# A minibinder on an exposed-phenylalanine patch of a methyltransferase

## Target, site and starting design

The most distinctive feature of this site was a phenylalanine that the target, a bacterial SAM-dependent methyltransferase, presented on a surface loop. Around it lay a markedly basic surface. The structures and the binding effects reported here were all computed; none was measured in the laboratory.

Target sequence: MESTETARLFDQWALNGRAEGMERGHQTRAVQALEAMPISLDDKLLDLGCGNGWASRWLRAKTGSFGFVAGVDASAEMVALAKQVSSRRNSVQFRQALFEDLPWADGFFDHAFSMEALYYALDLDKALGSVARVLRPGGSLTVCIDFYEENPHCHGWQQMMGIPMLLLSEAQWRQALVDAGLVVDDCFRCYDSRAVDPGKSPEEQAAELHFRTEVGSLALRAVKA

Starting binder sequence: MTKEERDELEEELEELIKESKEEGFISKETISDQYQILNRAKFGKNPTKEEKEFVEKVKKMIKDLFKELGVSIEEVVEKYMPKDPFIKDLLL

The exposed phenylalanine was target F66. In the starting 92-residue minibinder, K28, I31, S32 and Y35 of helix 2 packed against it, joined by Y80 and M81 near the C-terminus. Two further target phenylalanines, F68 and F108, met N39 of helix 2, and F108 also met F86 of helix 5. Target residues R88, R89, R95, R133, K44 and K83 supplied the positive charge. Binder acids answered some of it: E5 paired with K83, E12 with R88, E29 with R89 and D84 with K44.

Each trial altered the best design so far, called the template.

## Trial 1: N39→W + G44→V + Y80→S

In the template, N39 on helix 2 hydrogen-bonded to target K44 and packed on F68 and F108. G44, in the following loop, grazed P103, W104 and A105, while Y80 on helix 4 lay against F66.

Per the model, N39→W + G44→V + Y80→S probably lowered affinity for the target by a large margin, and the template stayed as it was. W39 still packed on K44, F68 and F108 but lost the hydrogen bond. V44 made only slight contact with R95 and P103, and S80 only grazed F66. A likely contributor was the loss of tyrosine's aromatic surface at F66, though the three changes were not separated.

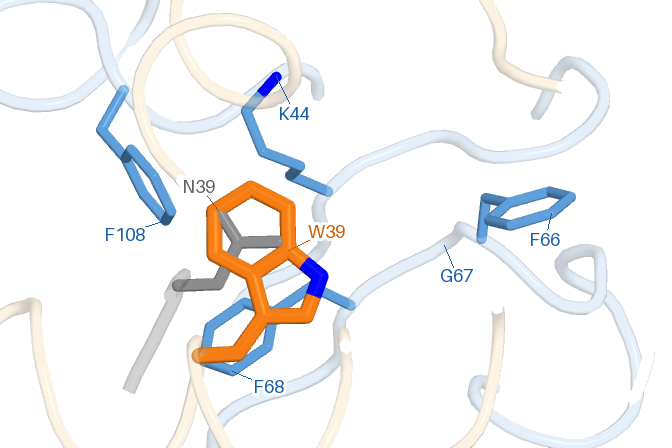
N39→W beside target residues K44, F66, G67, F68 and F108, with the old side chain gray, the new one orange and the target's residues blue. The close-ups each come from a single predicted structure, whose polar contacts are dashed; some don't hold up in repeat predictions, and the text doesn't count them.

## Trial 2: E12→F + R40→Q + G44→Q

E12 on helix 1 packed on target R88 and formed a salt bridge with it. R40, near the end of helix 2, hydrogen-bonded to S91 and packed on Q93. G44 had only its slight loop contacts.

The predicted affinity of the E12→F + R40→Q + G44→Q variant rose above the template's, so all three changes were carried forward. F12 kept the packing on R88 without the salt bridge, while the nearby E15 now paired with R88. Q40 packed on F68 and Q93, and its backbone hydrogen-bonded to Q93. Q44 hydrogen-bonded to R95. One plausible reason is that neutral glutamine suited this arginine-rich surface better than another arginine did.

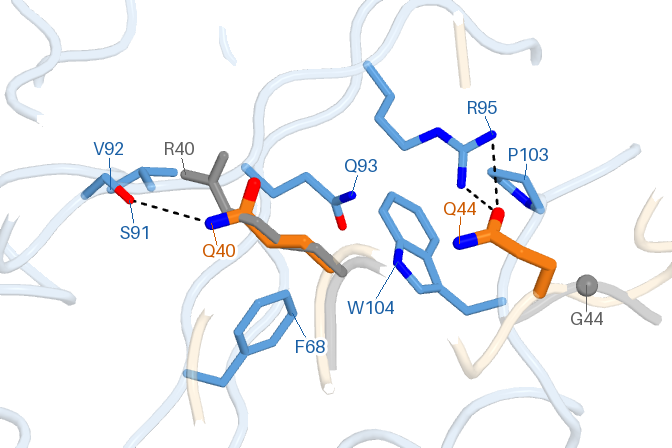
R40→Q and G44→Q beside target residues F68, S91, V92, Q93, R95, P103 and W104.

## Trial 3: F12→M + Q40→A + Q44→R + K45→R

These changes fell on the residues just introduced, plus K45 in the loop. K45 formed a salt bridge with target D101, shared a backbone hydrogen bond with P103, and packed on P103 and R133 despite the like charge of R133.

Annotation for the binder: F12→M + Q40→A + Q44→R + K45→R was predicted to make it bind the target worse, and the template was kept. M12 still packed on R88, and A40 on Q93. R44, however, sat near R95 with the same charge, and R45 lost its salt bridge with D101. Repulsion between R44 and R95 probably contributed.

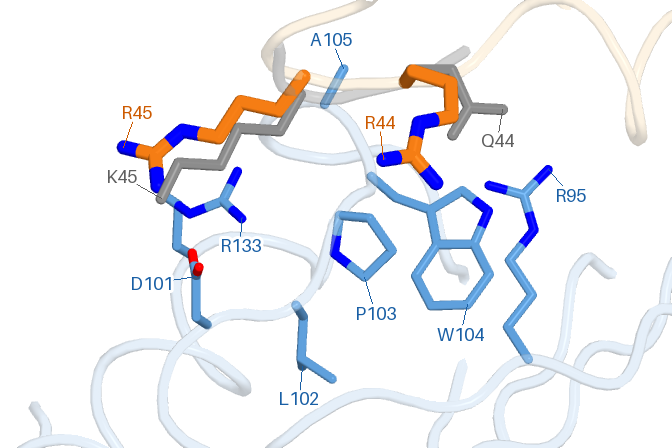
K45→R and Q44→R beside target residues R95, D101, L102, P103, W104, A105 and R133.

## Trial 4: L16→R + D33→E + N39→S + F43→E

L16 on helix 1 only brushed target R89, whereas D33 on helix 2 packed on R89 and formed a salt bridge with it. N39 packed on F68 and F108. F43, in the loop, paired with A105 through backbone atoms and packed on F108.

Predicted binding by the L16→R + D33→E + N39→S + F43→E variant trailed that of the template by a wide margin, and none of the changes was kept. R16 and E33 made no steady contact with the target. S39 kept F68 but lost F108, while E43 still packed on F108 without the backbone pairing. The loss of the acid contact at R89 probably mattered, but its share cannot be separated.

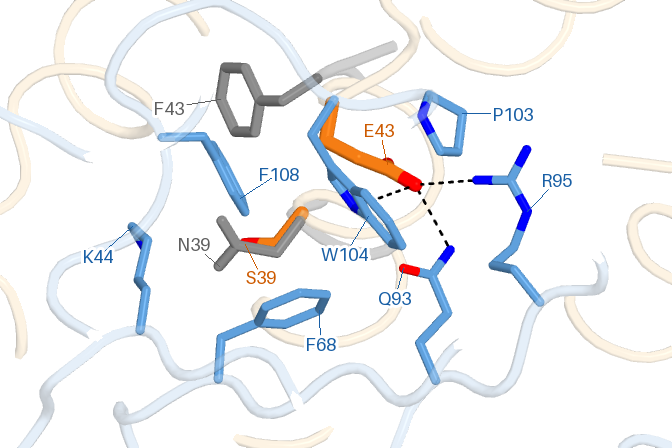
F43→E and N39→S beside target residues K44, F68, Q93, R95, P103, W104 and F108.

## Trial 5: Q36→N + E56→D + K88→V

Q36 on helix 2 hydrogen-bonded to the backbone of target S65 and G67. E56 on helix 3 and K88 on helix 5 had no steady contact with the target.

The Q36→N + E56→D + K88→V variant was annotated, by prediction, as roughly affinity-preserving, so the template did not change. N36 exchanged the old hydrogen bonds for one to the backbone of S91 and also packed on F68. Positions 56 and 88 remained out of contact. The shorter amide probably found an equivalent partner, consistent with a result close to level.

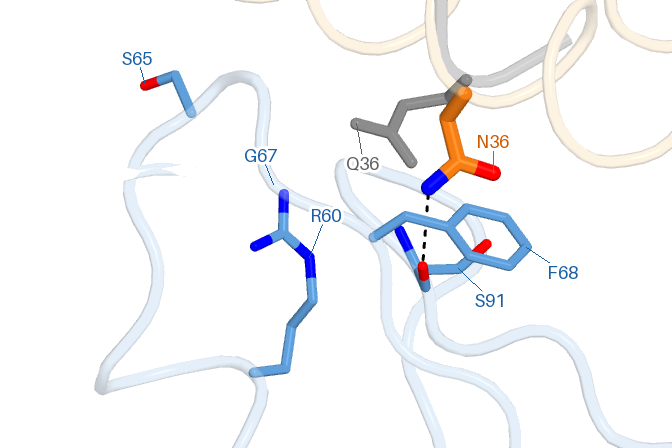
Q36→N beside target residues R60, S65, G67, F68 and S91.

## Trial 6: E15→W + F43→L + K45→F

E15 on helix 1 held its salt bridge with target R88. F43 kept its backbone pairing with A105 and its packing on F108. K45 held D101, P103 and R133 as before.

The E15→W + F43→L + K45→F variant showed much poorer predicted binding, and the template stood. W15 merely grazed R89, and L43 had no steady contact. F45 kept the backbone bond to P103 and packed on P103, W104 and R133, but could not pair with D101. Two charged partnerships had been replaced by aromatic rings, a probable part of the loss.

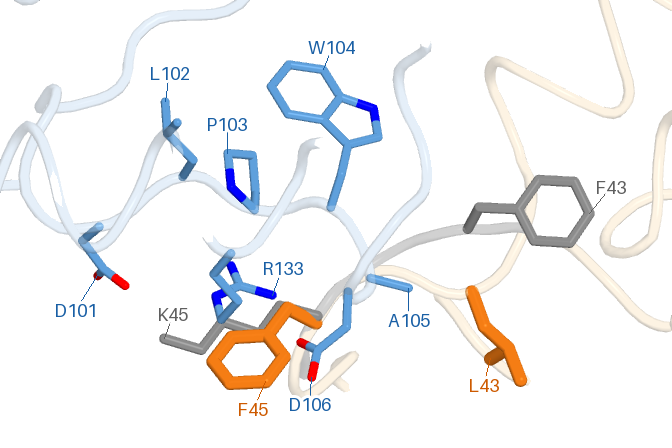
K45→F and F43→L beside target residues D101, L102, P103, W104, A105, D106 and R133.

## Trial 7: K28→L + E29→V + I31→F

All three residues sat on helix 2. K28 and I31 packed on target F66, and E29 packed on R89.

Per the model, K28→L + E29→V + I31→F probably lowered affinity for the target substantially, and the template was unchanged. L28 and F31 both still packed on F66, but V29 scarcely met R89. Elsewhere, the salt bridges from E5 to K83 and from D84 to K44 disappeared. The loss of these charge pairs is a likelier explanation than any lack of greasy contact at F66.

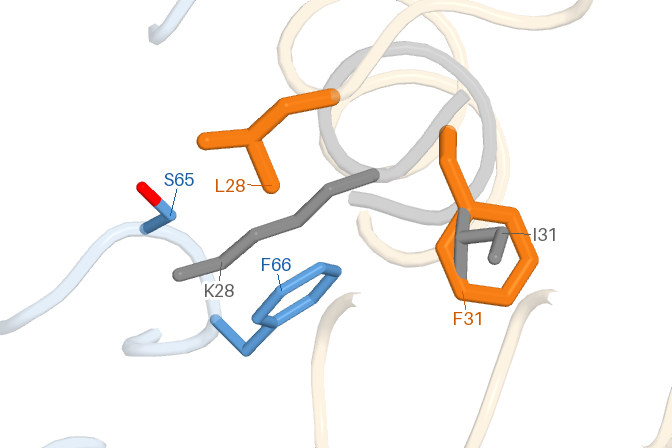
K28→L and I31→F beside target residues S65 and F66.

## Trial 8: F12→D + I31→W + Q44→F

F12 packed on target R88, I31 on F66, and Q44 hydrogen-bonded to R95.

The predicted affinity of the F12→D + I31→W + Q44→F variant sank far below the template's, and the template was retained. D12 made no steady contact, even with arginines nearby. W31 still packed on F66, but the hydrogen bonds from S32 to S65 and from Y35 to F66 were lost. F44 packed on R95 without a hydrogen bond. Aspartate was probably too small to replace the broad contact of phenylalanine at position 12.

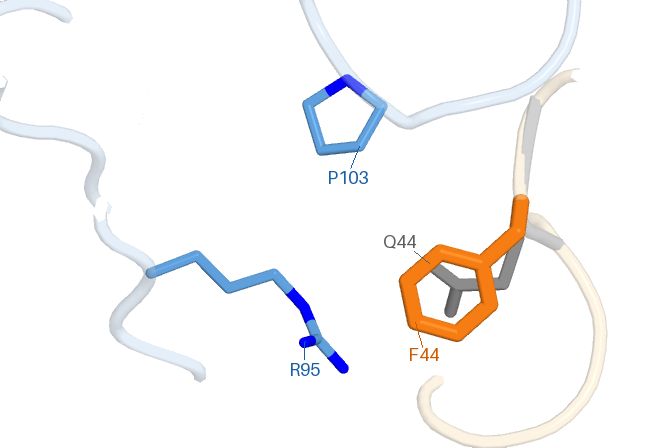
Q44→F beside target residues R95 and P103.

## Trial 9: Q36→N + N46→D + K49→E + P82→K

Q36 again began with its hydrogen bonds to the backbone of target S65 and G67. N46 and P82, in loops, and K49, on helix 3, had no steady target contact.

Annotation for the binder: Q36→N + N46→D + K49→E + P82→K was predicted to make it bind the target better, and the combination became the new template. N36 packed on F68 and hydrogen-bonded to the backbone of S91. F12 now reached R89 as well as R88, and D33 gained a hydrogen bond to the backbone of N90. The other three new residues stayed out of contact, so the contacts do not show what they contributed.

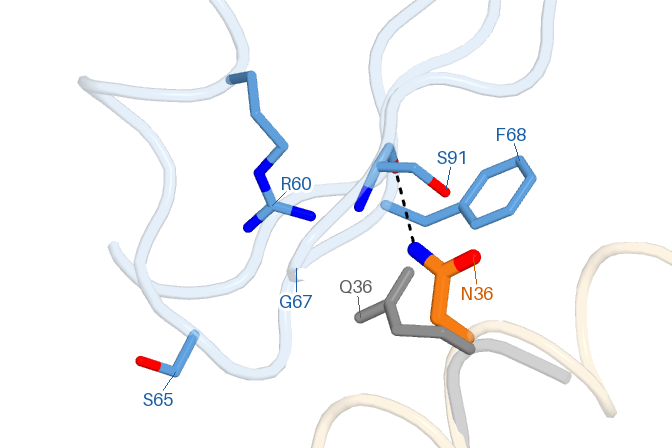
Q36→N beside target residues R60, S65, G67, F68 and S91.

## Trial 10: E5→K + I31→V + Y80→F + F86→L

E5 on helix 1 formed a salt bridge with target K83. I31 and Y80 packed on F66, and F86 on F108.

Predicted binding by the E5→K + I31→V + Y80→F + F86→L variant trailed that of the template by a wide margin, so the template remained. V31 and F80 still packed on F66. K5 and L86 had no steady contact. Lysine could not form the salt bridge with K83 that glutamate had made, a probable cost.

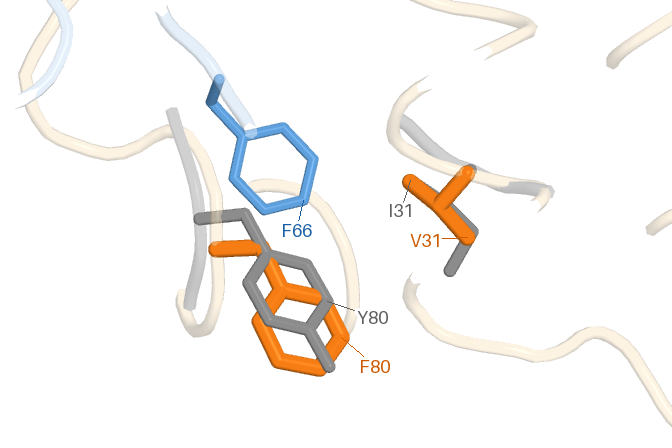
Y80→F and I31→V beside target residue F66.

## Trial 11: I31→T + D33→E + Y35→P

These changes lay close together on helix 2. I31 and Y35 packed on target F66, while D33 held R89 and the backbone of N90.

The I31→T + D33→E + Y35→P variant was annotated, by prediction, as strongly affinity-lowering, and the template was kept. The model gave no reliable placement for the altered binder, so no new contacts can be described. Proline disfavors the interior of a helix and may have disturbed this one.

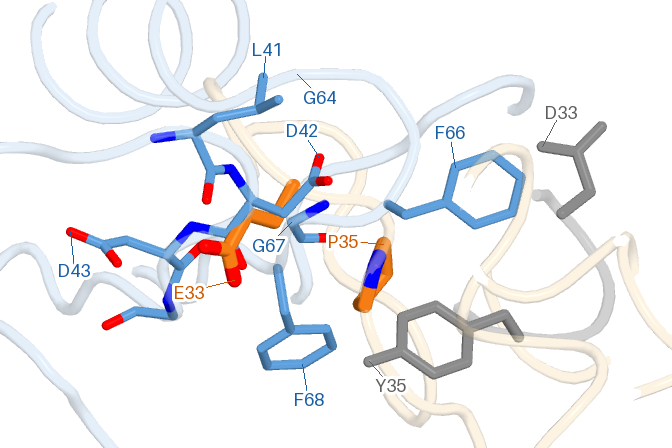
D33→E and Y35→P, laid onto the earlier design's pose, beside target residues L41, D42, D43, K44, G64, F66, G67 and F68.

## Trial 12: F12→W + E29→D + Q44→Y + K45→R

F12 packed on target R88 and R89, E29 barely met R89, Q44 hydrogen-bonded to R95, and K45 held D101 and P103.

The F12→W + E29→D + Q44→Y + K45→R variant showed poorer predicted binding, and the template stayed. Yet W12 kept both arginines, D29 formed a salt bridge with R89, Y44 hydrogen-bonded to Q93 and R95, and R45 still paired with D101. Against these, S32 lost its bond to S65 and D33 its bond to N90. The contacts do not clearly explain the result.

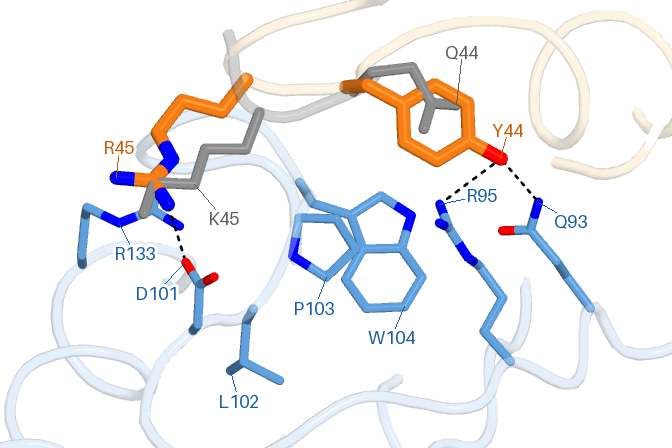
K45→R and Q44→Y beside target residues Q93, R95, D101, L102, P103, W104 and R133.

## Trial 13: F12→L + T30→S + Y80→K + F86→M

F12 packed on target R88 and R89, T30 on helix 2 brushed R89, Y80 packed on F66, and F86 on F108.

Per the model, F12→L + T30→S + Y80→K + F86→M probably lowered affinity for the target, and the template was unchanged. L12 kept both arginines and K80 still packed on F66, but S30 and M86 had no steady contact. D33 lost its salt bridge with R89, although E15 and E19 gained one each. The lost aromatic contact with F108 was a probable contributor.

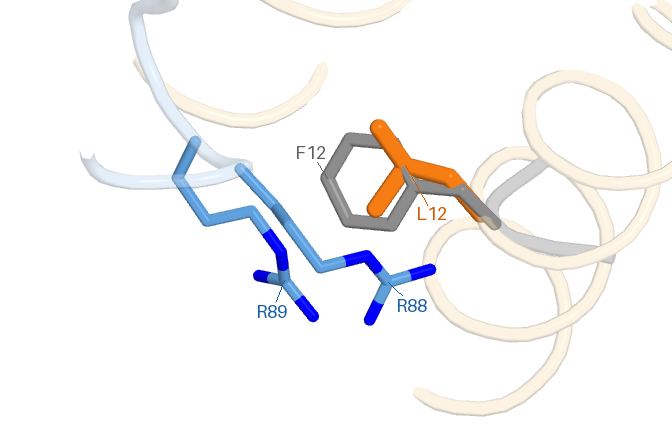
F12→L beside target residues R88 and R89.

## Trial 14: E5→T + I31→V + Y80→E + D84→N

E5 and D84 formed salt bridges with target K83 and K44, respectively, while I31 and Y80 packed on F66.

The predicted affinity of the E5→T + I31→V + Y80→E + D84→N variant sank below the template's, so the template was retained. V31 and E80 still packed on F66, but T5 made no steady contact and N84 only grazed F66. Both salt bridges were gone, probably part of the cost of removing the two acids.

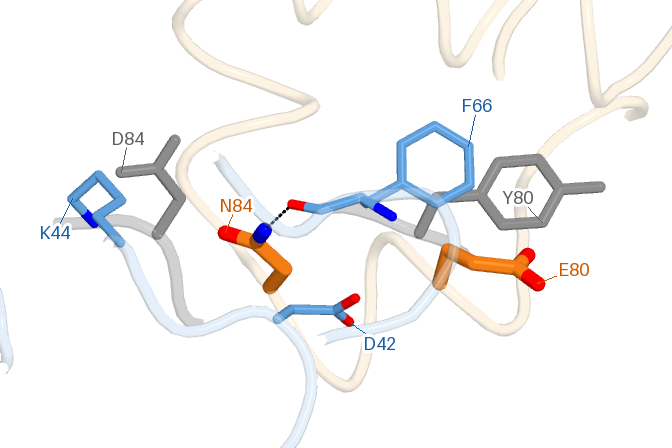
Y80→E and D84→N beside target residues D42, K44 and F66.

## Trial 15: E15→K + Y35→F + N39→G

E15 paired with target R88, Y35 packed on F66, and N39 packed on F68 and F108.

Annotation for the binder: E15→K + Y35→F + N39→G was predicted to make it bind the target much worse, and the template stood. F35 still packed on F66, but K15 and G39 had no steady contact. F12 also lost R88. Lysine at position 15 probably met an unfavorable positive surface.

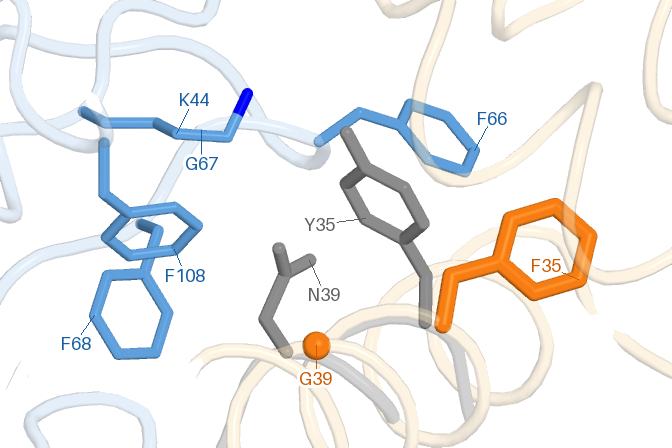
Y35→F and N39→G beside target residues K44, F66, G67, F68 and F108.

## Final design

The best design overall was the one from trial 9. It carried E12→F, Q36→N, R40→Q, G44→Q, N46→D, K49→E and P82→K, and its predicted binding was far better than that of the starting design.

Final binder sequence: MTKEERDELEEFLEELIKESKEEGFISKETISDQYNILNQAKFQKDPTEEEKEFVEKVKKMIKDLFKELGVSIEEVVEKYMKKDPFIKDLLL

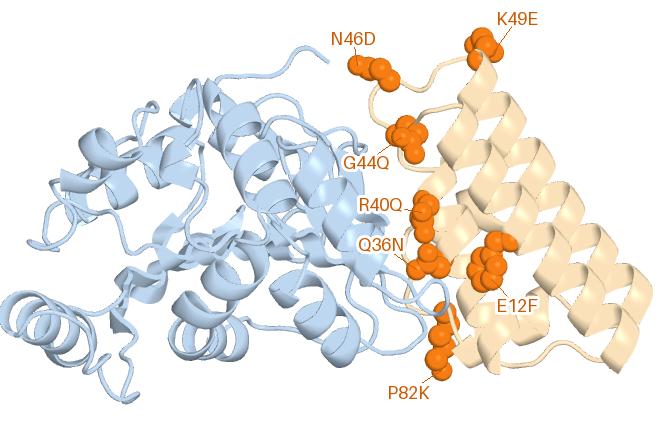
The whole final complex, with the target pale blue, the binder pale orange and the side chains that differ from the start shown as orange spheres.

## What this target wants from a binder

The predictions favored a helix 2 that covered target F66 with I31 and Y35, supported by K28 and, from helix 4, Y80. Packing there was not sufficient: several substitutes at positions 28, 31, 35 and 80 kept touching F66 in variants that ranked lower, always alongside other changes.

Acids suited the basic rim. E5, E15, D33 and D84 faced K83, R88, R89 and K44, and every set that replaced one of them ranked lower. Lysine at position 5 or 15 is best avoided. Position 12 favored a broad nonpolar side chain; phenylalanine was in the best design, while aspartate lost contact.

Near F68 and R95, the predictions favored small or medium polar side chains: N36, N39, Q40 and Q44. Arginine at 44 risked repulsion from R95. In the loop, F43 and K45 were worth keeping, the latter for its pairing with D101, as was F86 against F108. Proline within helix 2 is a poor choice. Since changes were always tested in groups, these preferences remain tentative for any single position.